A site that mixes hydrophobic side chains with threonine hydroxyls, charged groups and exposed backbone poses a chemical problem: a binder must cover the greasy parts without stranding the polar ones away from water. Our target is a Cytophagales protein annotated as "twin-arginine translocation pathway signal", and the binder is a 71-residue minibinder. Every structure and binding outcome here is predicted rather than measured.

Target: MAGALGGLVSLPAWANGWTTETVQSTRTILSQGQTDLLADFVETIIPATDTPGAKALNVHQFVQKMVADCYPKAVQENFQKGIDSLDGLAKSAYGKSFTEGDTTQRIALLTQLSKSSDSAQKDFYSLVKGLTVRGYTTSEYVMTNLTHYQFIPGHYYGCVPVPQKAVSQTK

Starting binder: SYSMSEEEREKVIEEASKYISKGYGRNEEDLKNRFKLFSDEQLYYLKKFVEAEKEGDEDKIIYYLKKILNA

This is the structural model for those sequences.
Amino acid sequence: MAGALGGLVSLPAWANGWTTETVQSTRTILSQGQTDLLADFVETIIPATDTPGAKALNVHQFVQKMVADCYPKAVQENFQKGIDSLDGLAKSAYGKSFTEGDTTQRIALLTQLSKSSDSAQKDFYSLVKGLTVRGYTTSEYVMTNLTHYQFIPGHYYGCVPVPQKAVSQTK
Amino acid sequence: SYSMSEEEREKVIEEASKYISKGYGRNEEDLKNRFKLFSDEQLYYLKKFVEAEKEGDEDKIIYYLKKILNA
């Protein structure tokens, strides 16, 4: 199984060296509050150190865009519900919203999701973590600093689904 | 502690350039020229990053990526 770089079998052109402009120009399936939570979720996965964290690189916008453009409605709905239920879990565990928790509290809650017996929670965690790693490793910052890749402005394609007619024929 | 022979350096550079060229759609020769400028320590981290990528080990992917970027 390929990792973040090799796990994108039908990788659209925008996924290599994507920019903030590329991901912010699309429709969102999240409210502002949900977006803020997602930003802190991805930052908890990849925090700022000597290098930027995921939030500063707008990886949460990449995650939202991938879910909105490339996943079926059931996954989009579980993603939206997962964000809301994570905030509810934070209030239950710490008496605060997820975004109001400190780093230790956020890590503890995400660890709880990763080990949850509830498959919807586990799938939500796995989806966001995987897309966070993919978004970070393919970001303009990383592409520029690791591979000297420059994203060519004006080129954006969403995920291109396999035509259902052709796929049904080959079932 | 990260000392590499010239042959070891060339092997790591060759393998990493091929893998990353495919994953990123970048010119393989440009990547080789970039990686020839890496220290032995940076090439060690690059090797481990590529291994983690092939294994799908998300925590190791980020760990070694940050080590390369900070070196």

Each variant makes swaps in the parent sequence, the best binder so far, and only an improvement is carried forward.

## Variant 1: E58L

If the binder takes on E58L, its predicted engagement with the target is impaired. On the binder's fourth helix, glutamate and leucine both rest against target Lys129 and Val133. The contacts do not explain the loss, though a negative charge may suit the nearby lysine.

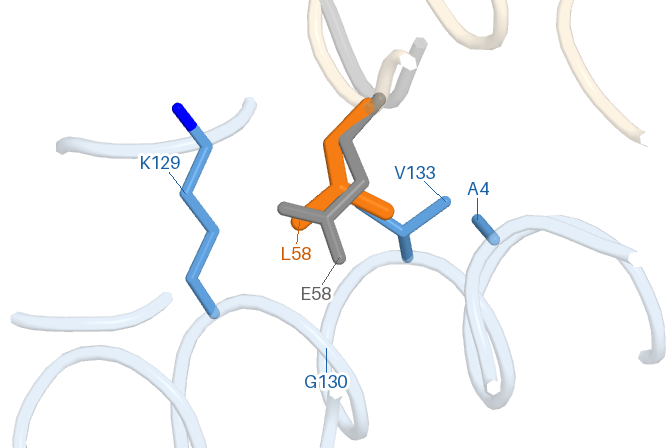
E58L, old side chain gray and new orange, with target Ala4, Lys129, Gly130 and Val133 in blue. Here and below, any dashes link polar atoms that lie close in one sampled model; a bond that most other predictions lack is treated as absent in the text.

## Variant 2: Y24Q, R26K, E58A

When it comes to Y24Q, R26K and E58A, predicted binding gets worse. Binder loop positions 24 and 26 let go of target Leu5, Thr137, Met143 and Tyr149, while alanine at 58 only grazes target Lys129 and Val133. The binder shifts, and no single swap can be blamed.

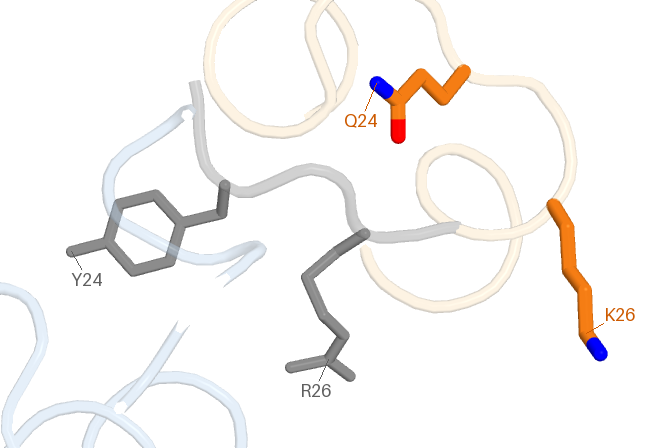
Y24Q and R26K, with the old binder overlaid on the new pose.

## Variant 3: G23R, I61A, I62L

With G23R, I61A and I62L, the binder is expected to grip far worse. The new loop arginine sits near target Arg134, suggesting repulsion. On the fourth helix, positions 61 and 62 both lose target Val133, although the leucine keeps target Ile46 and reaches Tyr136.

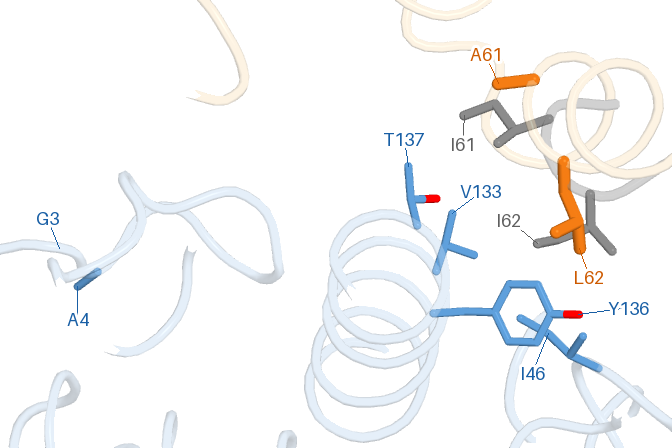
I62L and I61A beside target Ile46, Val133, Tyr136 and Thr137.

## Variant 4: E58D, L65F, N70S

Taking on E58D, L65F and N70S greatly impairs modelled engagement. The shorter acid loses target Lys129, while phenylalanine adds target Leu146 and serine hydrogen-bonds to target Asp50. The binder moves, giving up packing on target Met143, Asn145 and Thr147, so local gains may carry distant costs.

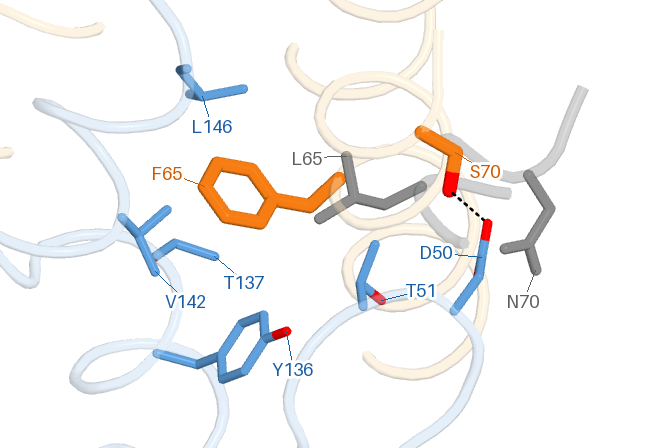
L65F and N70S with target Asp50, Tyr136, Val142 and Leu146.

## Variant 5: Y19I, Y24E, L31D

For Y19I, Y24E and L31D, computed binding gets worse. Removing the two tyrosines removes their contacts with target Leu5, Thr137 and Met143, and aspartate on the second helix scarcely reaches target Thr147, where leucine packed. The shifted binder gains a salt bridge from its Glu53 to target Arg134, apparently too little compensation.

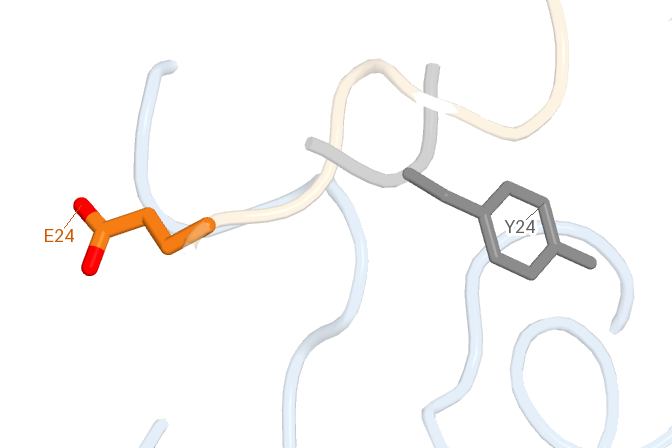
Y24E, with the old binder overlaid on the new pose.

## Variant 6: L69Y

With L69Y, the predicted grip is far worse. Near the end of the fourth helix, tyrosine meets target Thr51 and Asn145 just as leucine does, but the binder is displaced. Perhaps the larger ring cannot fit the original arrangement.

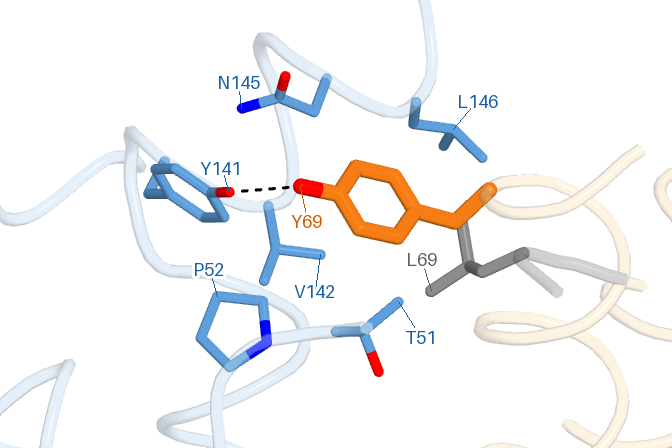
L69Y among target Thr51, Tyr141, Val142 and Asn145.

## Variant 7: L69E

If the binder takes on L69E, engagement is predicted to suffer greatly. Glutamate trades packing against target Thr51 and Asn145 for a hydrogen bond to that threonine, and binder Lys66 loses its bonds to target Pro47 and Thr49. Together with L69Y, this suggests a spot suited to a medium-sized hydrophobic side chain.

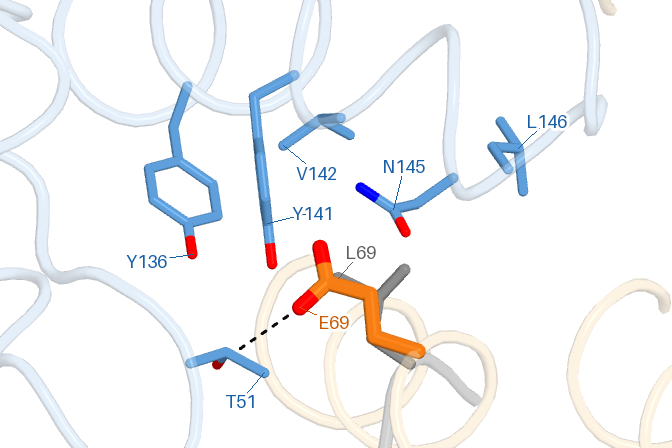
L69E among target Thr51, Tyr136, Val142 and Asn145.

## Variant 8: G56D

When it comes to G56D, predicted binding stays about where it was. This loop glycine only brushes target Gly3, and aspartate finds no lasting partner, so little seems to be at stake.

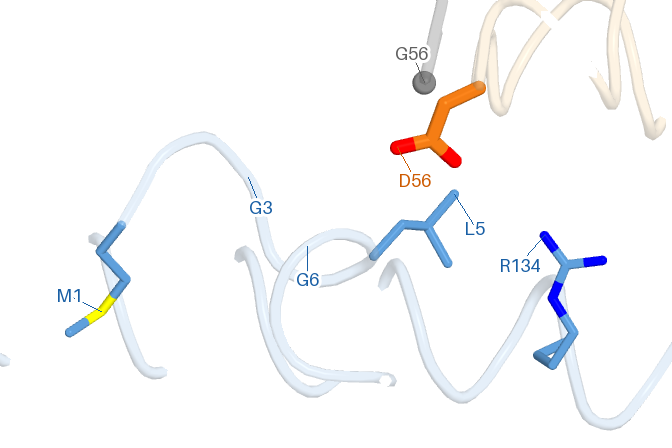
G56D near target Met1, Gly3 and Arg134.

## Variant 9: L65Q

With L65Q, the modelled binder grips far worse. Leucine on the fourth helix lies against target Tyr136, Thr137 and Val142; glutamine keeps the first two and hydrogen-bonds to the threonine, but loses the valine. Burying an amide probably costs more than the new bond repays.

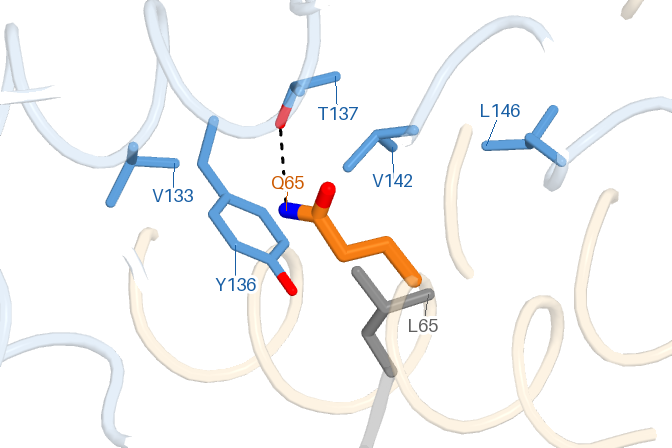
L65Q facing target Tyr136, Thr137 and Val142.

## Variant 10: Y19L, F35V, K66V

Adopting Y19L, F35V and K66V is expected to impair engagement severely. Binder Lys66 hydrogen-bonds to target Thr49, Thr51 and the Pro47 backbone, which valine's side chain cannot do. The other swaps loosen contact with target Leu5 and Leu146. The lost bonds are a plausible cause, but their effect is not isolated.

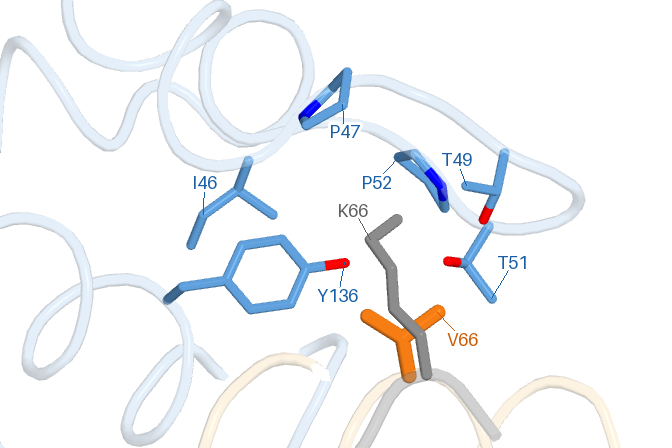
K66V beside target Pro47, Thr49, Thr51 and Pro52.

## Variant 11: N70R

For N70R, computed binding is about unchanged. Asparagine, near the binder's end, skims target Asp50 and Thr51. Arginine leans on that aspartate, but binder Leu69 loses its packing on the threonine, so gains and losses may cancel.

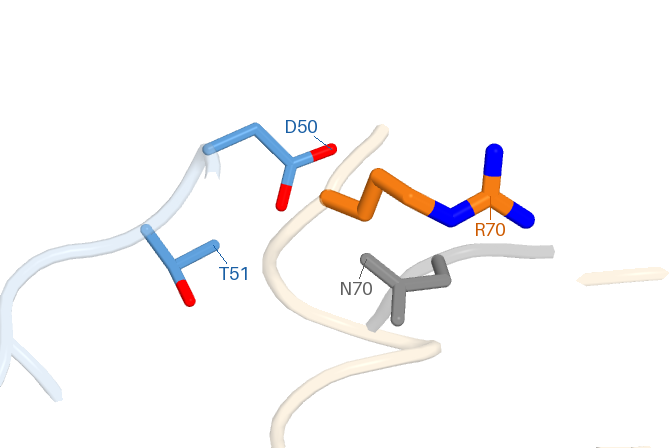
N70R with target Asp50 and Thr51.

## Variant 12: F49H, E58K, I61V

With F49H, E58K and I61V, the predicted grip is far worse. In the parent sequence, Phe49 grazes target Leu146, and Glu58 and Ile61 meet target Val133. The variant cannot be placed reliably, so its contacts are unknown, and repulsion between the new lysine and target Lys129 is only a guess.

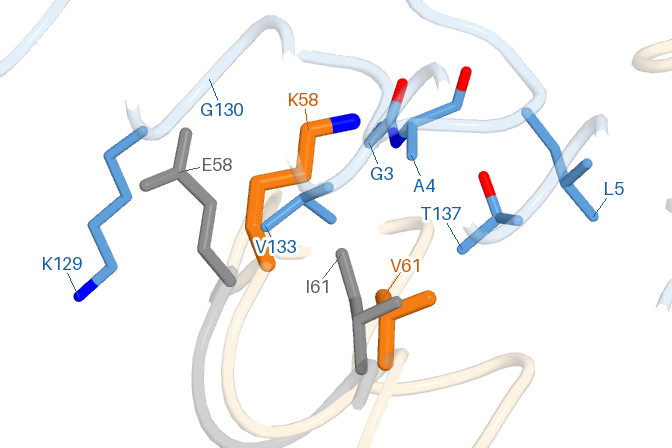
E58K and I61V overlaid on the earlier pose, near target Lys129, Val133 and Thr137.

## Variant 13: Q42K

If the binder takes on Q42K, its predicted engagement is enhanced. Neither residue at this third-helix position holds a steady target contact, although binder Arg34 gains a hydrogen bond to the backbone of target Thr147. The contacts leave the benefit largely unexplained. Q42K joins the parent sequence.

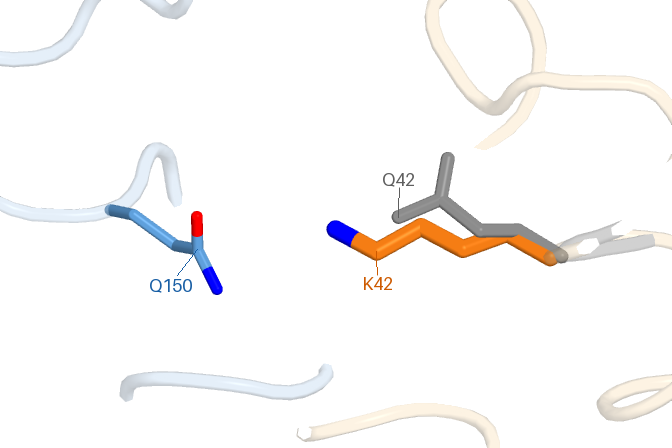
Q42K near target Gln150, with the old binder overlaid on the new pose.

## Variant 14: D59Q

When it comes to D59Q, predicted binding gets worse. Aspartate on the fourth helix forms a salt bridge with target Lys129, whereas neutral glutamine has no stable partner. Binder Arg34 also lets go of target Thr147. The charge pair probably helps seat the binder.

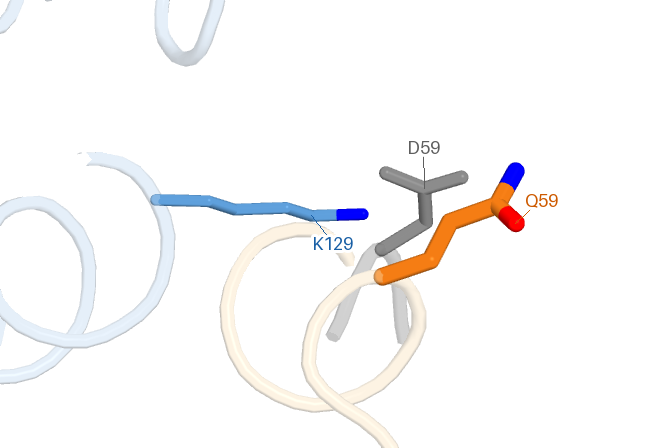
D59Q opposite target Lys129.

## Variant 15: I20F, L69A, N70V

With I20F, L69A and N70V, the binder is expected to grip far worse. Alanine gives up leucine's packing on target Thr51 and Asn145, and position 70 remains marginal. As the binder shifts, position 20 on the first helix loses its faint touch on target Leu146. Losing binder Leu69 is a likely cause, given the earlier single swaps there.

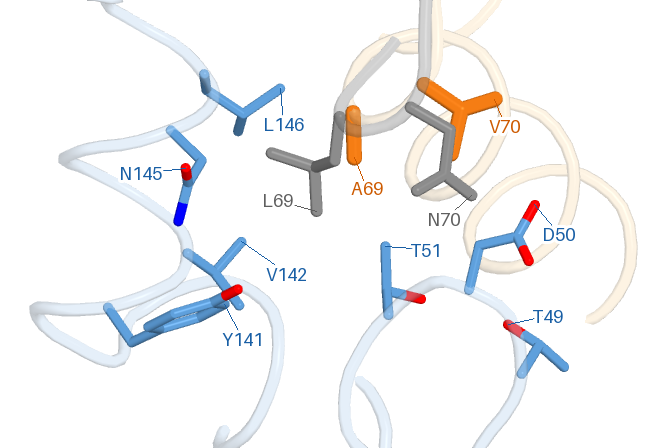
L69A and N70V with target Asp50, Thr51, Val142 and Asn145.

## Variant 16: N70V

If the binder takes on N70V alone, modelled engagement is roughly preserved. Valine settles against target Asp50, which asparagine hardly reaches. The previous loss therefore probably involves the other two swaps.

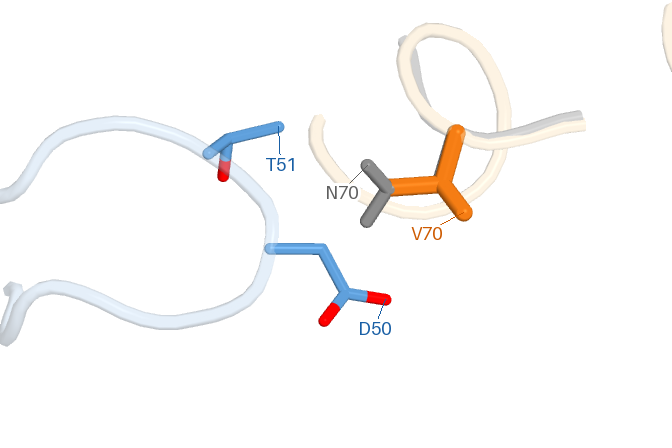
N70V near target Asp50 and Thr51, with the old binder overlaid on the new pose.

## Variant 17: I20F, Y24S, F38V

For I20F, Y24S and F38V, predicted binding gets better. Where isoleucine grazed target Leu146, phenylalanine now covers target Thr137, Met143 and Leu146. Serine keeps tyrosine's contact with target Met143, and loop position 38 trades a brush with target Leu146 for packing on Thr147. The binder resettles, its Gly23 and Gly25 backbones bonding to target Gly17 and Asn16, while its Leu31 and Arg34 shed contacts. The two smaller side chains may make room for the new ring, but the credit is shared, and all three swaps are kept.

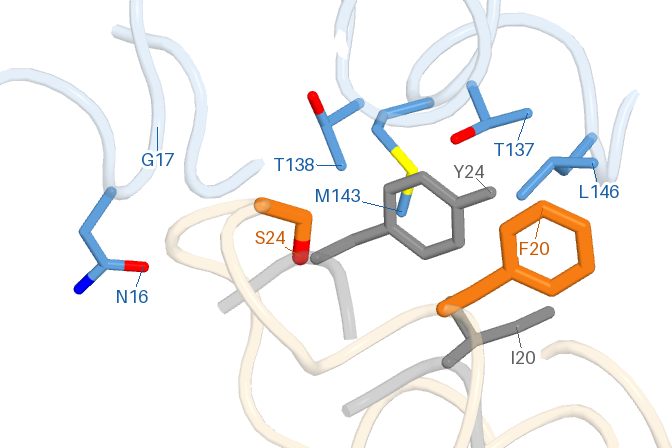
Y24S and I20F near target Asn16, Thr137, Met143 and Leu146, with the old binder overlaid on the new pose.

## What this target wants

The best design overall carries I20F, Y24S, F38V and Q42K. It is predicted to bind better than the start, and its interface is modelled with confidence.

Final binder: SYSMSEEEREKVIEEASKYFSKGSGRNEEDLKNRFKLVSDEKLYYLKKFVEAEKEGDEDKIIYYLKKILNA

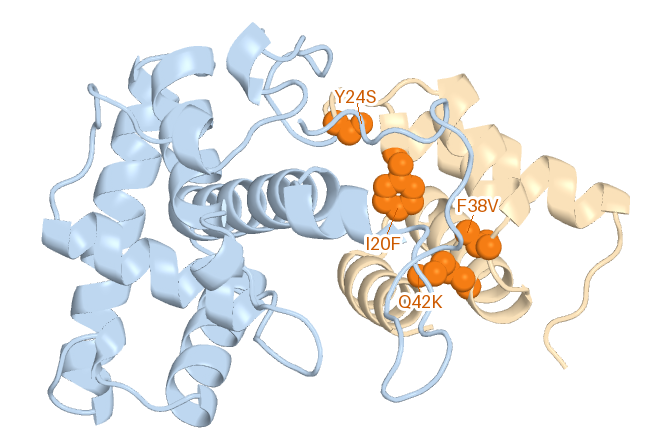
The final complex, target pale blue and binder pale orange, with changed side chains as orange spheres.

The predictions favor an aliphatic face on the binder's fourth helix: Ile62 against target Ile46 and Val133, binder Leu65 against target Tyr136, Thr137 and Val142, and binder Leu69 against target Thr51, Val142 and Asn145. Polar anchors flank this face, with the binder's acidic Glu58 and Asp59 beside target Lys129, and its Lys66 donating hydrogen bonds to the target loop from Pro47 to Pro52.

Around target Met143 to Thr147, they favor an aromatic residue at binder position 20 combined with smaller ones at 24 and 38. They also favor binder Lys42, which in the final model bonds to the backbone of target Asn145 and His148. Binder positions 56 and 70 tolerate the single swaps tried.

The changes to avoid, by these predictions, are neutralizing either acid, making binder position 65 polar, and putting a charge or a bulky ring at 69. At those two leucines, an added hydrogen bond does not appear to repay lost hydrophobic fit.